# Side-chain replacements in a nanobody against NHP2-like protein 1

This site on NHP2-like protein 1 poses a problem of mixed chemistry. Acidic side chains, which are costly to strip of water, lie among hydrophobic and aromatic ones, which favor burial. A binder has to accommodate both.

Target sequence: MTEADVNPKAYPLADAQLTKTLLDLVQQSCNYKQLRKGANEATKTLNRGISEFIVMAADAEPLEIILHLPLLCEDKNVPYVFVRSKQALGRACGVSRPVIACSVTIKEGSQLKPQIQSVQQSIERLLV

Starting nanobody: EVQLVESGGGLVQPGGSLRLSCAASGFRFTFAGMSWVRQAPGKGLEWVADIRVGNGETYYVDSVKGRFTISRDNAKKSLYLQMNSLRAEDTAVYYCARSQLGFGDDRKIIHRGQGTLVTVSS

All structures and binding changes here are computed, and none has been checked by experiment. Each step modifies the reference, the best design so far. Replacements are always in the binder, and numbering is sequential along each chain rather than by an antibody scheme.

## Step 1

Problem: Give a verdict on isoleucine in place of Thr30: tighter, looser or the same binding?

Solution: About the same, by prediction. This CDR1 position loses its hydrogen bond to target Glu124 but still rests against Glu124 and Leu127. Binder Arg52 also loses its salt bridge to target Asp75. The starting design remains the reference.

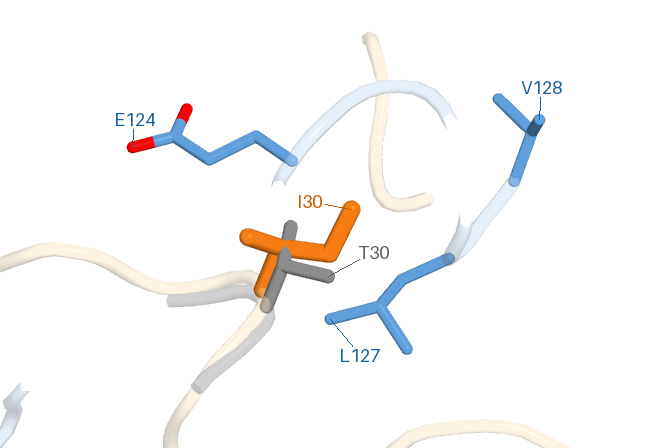
Isoleucine (orange) in place of Thr30 (gray), with target Glu124, Leu127 and Val128 (blue). Only one of the repeated predictions is pictured each time, with dashes for its possible hydrogen bonds; the text goes by what most predictions agree on, which may be fewer bonds.

## Step 2

Problem: How would you describe the impact of serine in place of Gln100?

Solution: Positive, as modelled, and this becomes the reference. In CDR3, glutamine only leans on target Asp75, whereas serine hydrogen-bonds to it. Binder Arg98 gains a hydrogen bond to the target's Glu74 backbone, and binder Phe103 meets target His68 and Leu71, although binder Arg28 and Arg52 each lose a polar contact. The shorter side chain may let the loop settle closer.

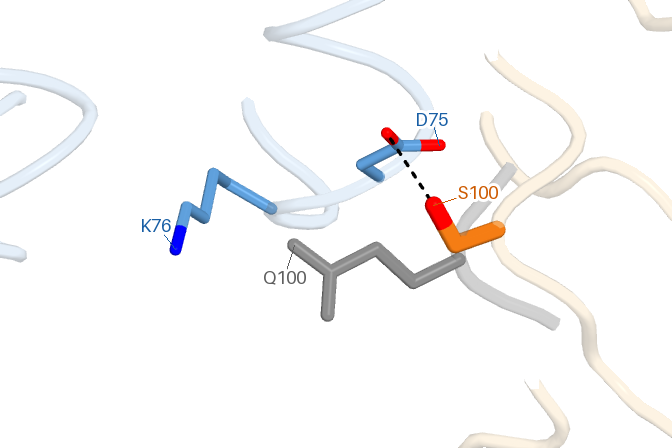
Serine in place of Gln100, with target Asp75 and Lys76.

## Step 3

Problem: Gain, loss or no change from tyrosine in place of Phe27, glycine in place of Arg98 and methionine in place of Phe103?

Solution: A large predicted loss, with no reliable placement of the binder. In the reference, Arg98 hydrogen-bonds to the backbone of target Glu74 and Asp75, Phe103 covers target His68 and Leu71, and Phe27 grazes target Asn77. The step cannot apportion blame among them.

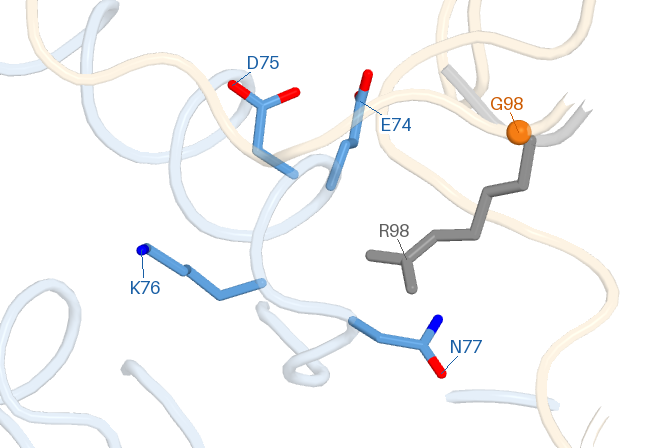
Glycine in place of Arg98, laid onto the reference pose, with target Glu74, Asp75 and Asn77.

## Step 4

Problem: Does the variant with methionine in place of Arg52 bind more tightly than the reference?

Solution: No, it is predicted to bind far less tightly, and its pose is uncertain. Arg52, in CDR2, only brushes target Leu71 and Glu74, so direct contacts explain little. Its positive charge may matter beside this acidic patch.

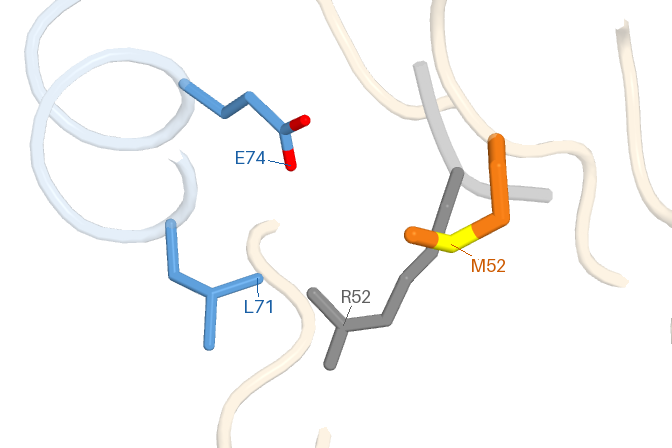
Methionine in place of Arg52, with target Leu71 and Glu74.

## Step 5

Problem: Would glutamate in place of Arg98 set this binder back?

Solution: Yes, modelled binding worsens. Glutamate cannot donate arginine's hydrogen bonds to the backbone of target Glu74 and Asp75, and those acids probably repel it. Binder Ser100 also loses its bond to Asp75. New hydrogen bonds from binder Arg28 and Gly102 apparently fail to compensate.

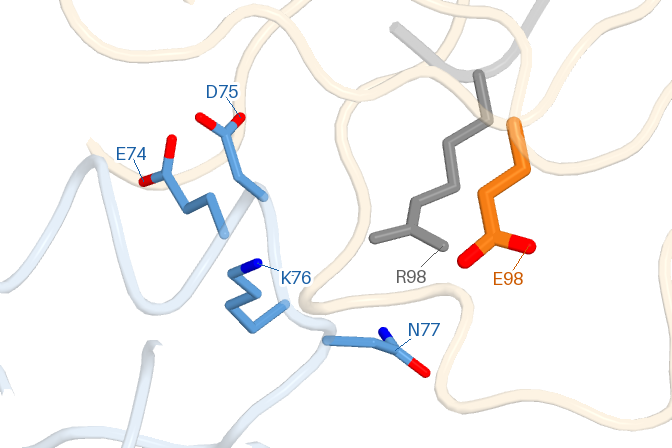
Glutamate in place of Arg98, with target Glu74, Asp75 and Asn77.

## Step 6

Problem: Is binding impaired by asparagine in place of Phe27?

Solution: Yes, severely in the prediction, which yields no dependable complex. Phe27 hardly reaches target Asn77, so its role may be internal, supporting the shape of CDR1 in a way a small polar residue cannot.

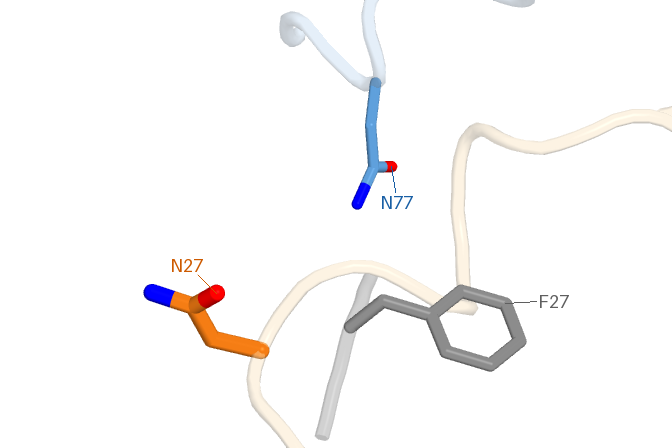
Asparagine in place of Phe27, with target Asn77.

## Step 7

Problem: What is your verdict on tryptophan in place of Phe27: tighter, looser or the same?

Solution: Far looser, as computed, again without a trustworthy pose. The faint contact with target Asn77 does not explain this. Since a larger aromatic also fails, the position may need phenylalanine's particular size and shape.

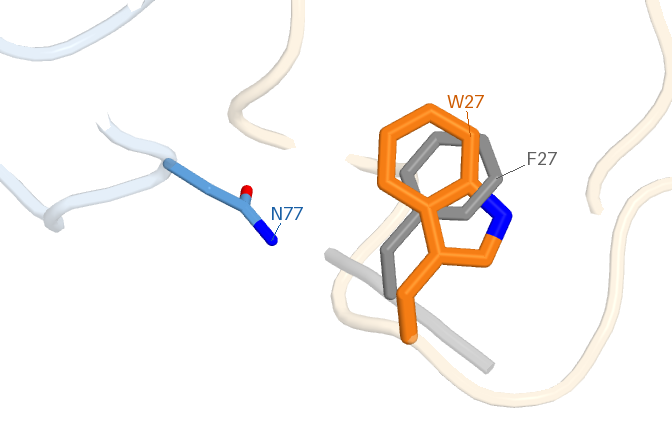
Tryptophan in place of Phe27, with target Asn77.

## Step 8

Problem: What impact does methionine in place of Thr30 have on binding?

Solution: A positive one is predicted, making this the reference. Threonine here contacts target Glu124 but no longer Leu127. Methionine gives up the hydrogen bond and lies against both. Regaining Leu127 may be the benefit, which would fit step 1, where isoleucine merely preserves that contact.

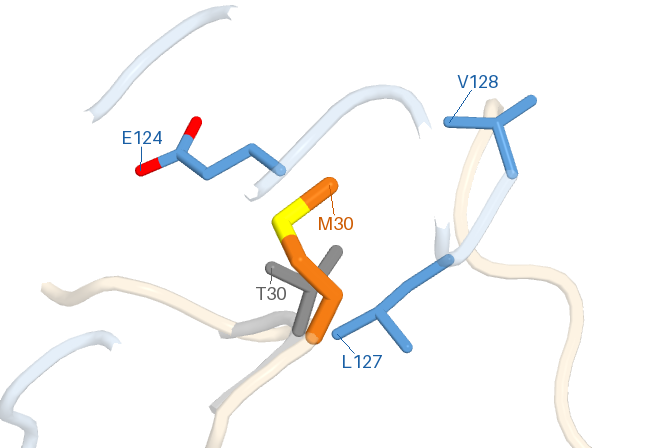
Methionine in place of Thr30, with target Glu124, Leu127 and Val128.

## Step 9

Problem: Gain, loss or no change from lysine in place of Ala32?

Solution: A large computed loss, and the binder finds no convincing position. Ala32 sits just within reach of target Glu74 and Asn77. A positive charge might seem to suit Glu74, but there is probably no room for so long a side chain.

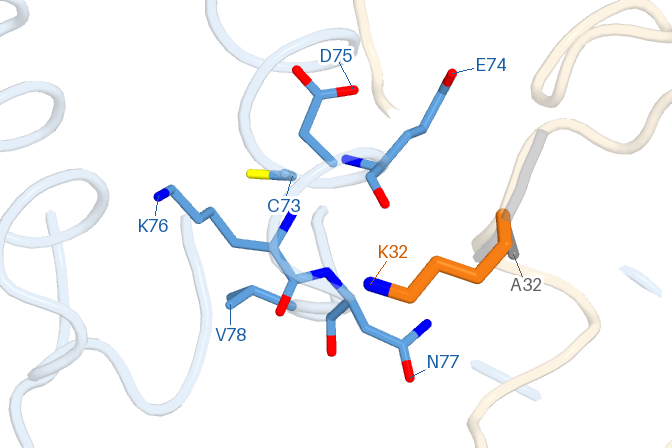
Lysine in place of Ala32, laid onto the reference pose, with target Cys73 through Val78.

## Step 10

Problem: With tryptophan in place of Val53, does the nanobody bind more tightly than the reference?

Solution: No, much weaker binding is expected. Val53 sits against target Glu74, while the variant cannot be placed with confidence. The bulky indole plausibly overfills a space suited to valine.

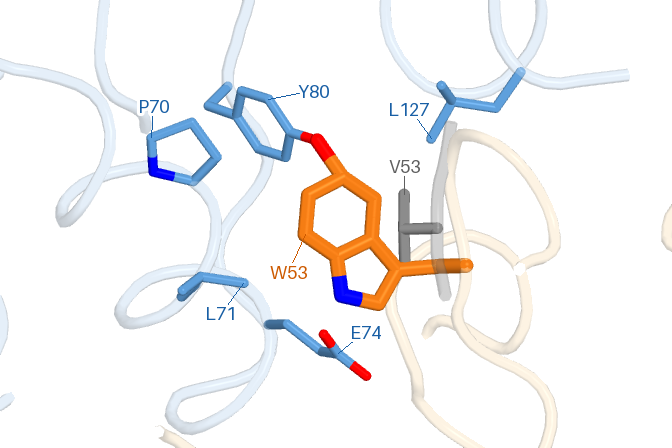
Tryptophan in place of Val53, with target Leu71, Glu74, Tyr80 and Leu127.

## Step 11

Problem: Would valine in place of Met30, valine in place of Asn55 and proline in place of Asp106 be a move backward?

Solution: Yes, predicted binding worsens. Locally, little changes: Val30 keeps target Glu124 and Leu127, Val55 skims target Pro8 and Tyr11, and position 106 still has no lasting contact. Elsewhere, CDR3 gains packing on target Leu71 and Asp75 but loses hydrogen bonds to Glu74 and Asp75 and contact with His68. Proline may reshape that loop, though its effect is not isolated.

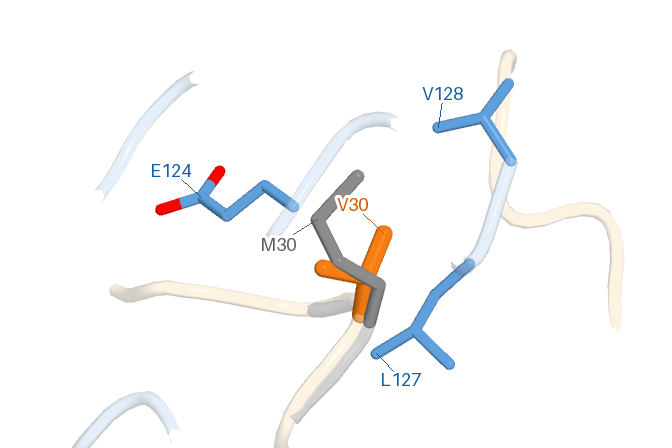
Valine in place of Met30, with target Glu124, Leu127 and Val128.

## Step 12

Problem: Does proline in place of Asn55 impair binding?

Solution: Not at all; modelled binding is enhanced, and this becomes the reference. Asparagine scarcely meets target Tyr11, whereas proline nestles against it, and binder Val53 now reaches target Leu127. Proline pairs well with aromatic rings and may also steady CDR2.

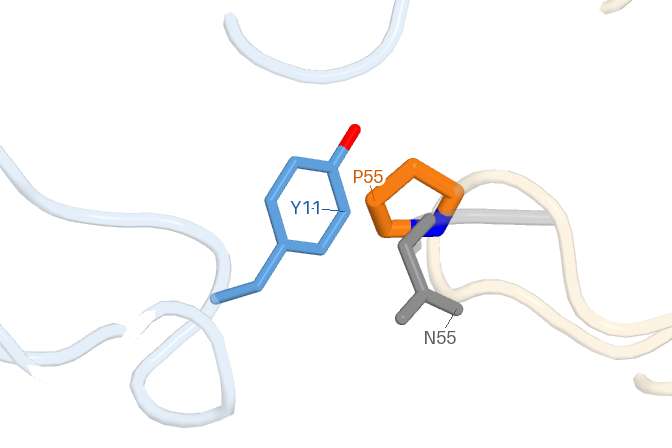
Proline in place of Asn55, with target Tyr11.

## Step 13

Problem: Tighter, looser or the same with lysine in place of Arg52, threonine in place of Ser99 and phenylalanine in place of Leu101?

Solution: Far looser, by prediction, with no credible pose. In the current reference, Arg52 forms a salt bridge with target Glu74, while Ser99 and Leu101 lightly touch target Asp75. Lysine keeps the charge, so altered geometry or added CDR3 bulk could be responsible.

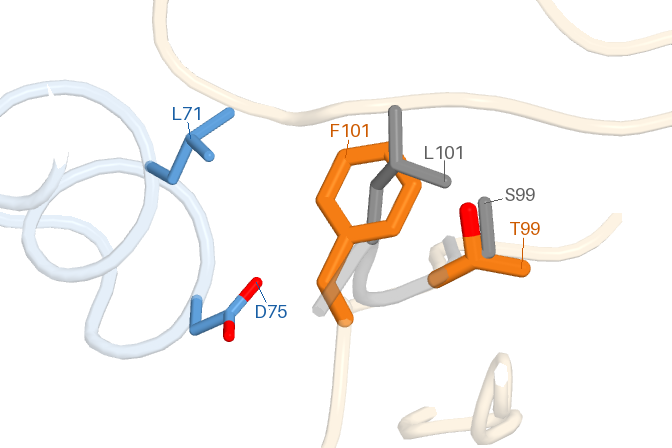
Phenylalanine in place of Leu101 and threonine in place of Ser99, laid onto the reference pose, with target Leu71 and Asp75.

## Step 14

Problem: How would you describe the joint impact of tyrosine in place of Arg52, valine in place of Pro55 and isoleucine in place of Ser100?

Solution: Strongly negative, as computed. Tyr52 forfeits the salt bridge to target Glu74, and Val55 loses hold of target Tyr11. Ile100 still touches target Asp75 but has no hydroxyl to offer it. Any of these could contribute.

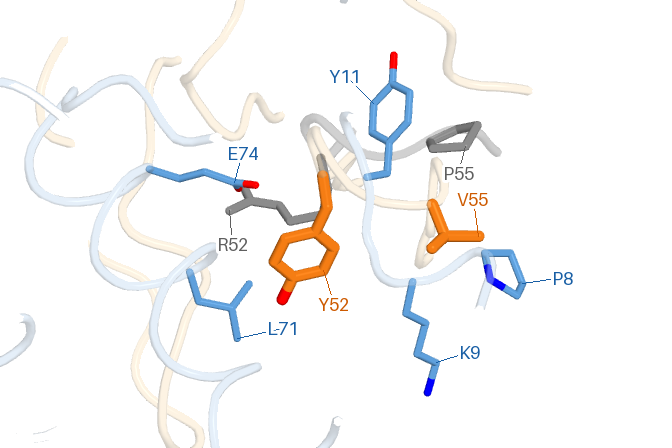
Valine in place of Pro55 and tyrosine in place of Arg52, with target Tyr11, Leu71 and Glu74.

## Step 15

Problem: Gain, loss or no change from alanine in place of Met30, alanine in place of Gly33 and arginine in place of Gly54?

Solution: A predicted gain, and all three are kept. Ala30 retains target Glu124 and Leu127, and Ala33, like glycine, only grazes target Glu74. Gly54 hardly meets target Tyr11, but Arg54 lies along both Lys9 and Tyr11. Binder framework residue Asn74 shifts its hydrogen bond from the target's Leu127 backbone to that of Val128, and binder Arg28 loses a salt bridge to target Glu124. Arg54's added surface is a plausible cause, but no variant tests it alone.

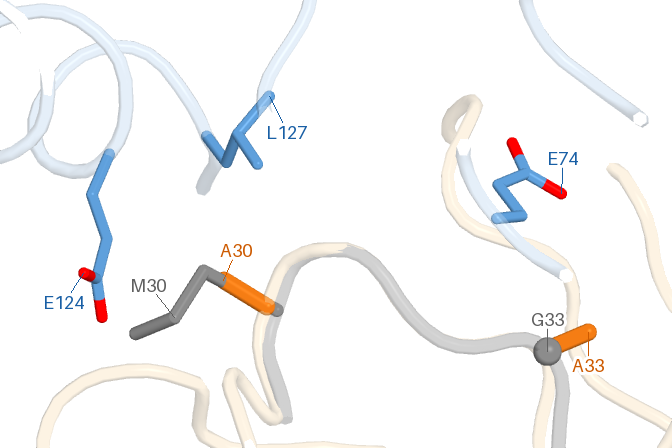
Alanines in place of Met30 and Gly33, with target Glu74, Glu124 and Leu127.

## The resulting design

The best design of the series carries Ala30, Ala33, Arg54, Pro55 and Ser100. It is predicted to bind far better than the start, with a confidently modelled interface.

Final sequence: EVQLVESGGGLVQPGGSLRLSCAASGFRFAFAAMSWVRQAPGKGLEWVADIRVRPGETYYVDSVKGRFTISRDNAKKSLYLQMNSLRAEDTAVYYCARSSLGFGDDRKIIHRGQGTLVTVSS

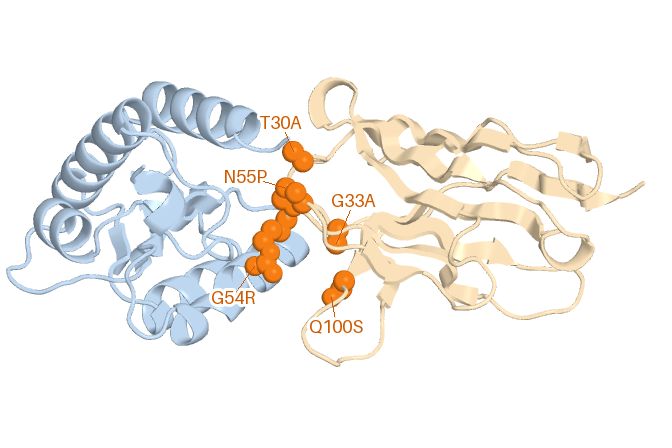
The final complex, with the target pale blue, the binder pale orange and side chains that differ from the start as orange spheres.

## What this target wants

Around target Glu74 and Asp75, the predictions favor positive charge and hydrogen-bond donors: arginine at binder positions 52 and 98, and serine at 100. Nearby, binder Phe103 covers target His68 and Leu71.

At target Glu124 and Leu127, they favor nonpolar packing from binder position 30, where a hydrogen bond appears dispensable. Binder Phe31 shares that surface and Arg28 holds target Asn77, though neither is varied. At target Tyr11, they favor proline at binder position 55, possibly helped by arginine at 54.

The predictions argue against an acid at binder position 98, loss of the charge at 52, and bulky residues at 32 or 53. They also favor keeping binder Phe27, however little it touches the target.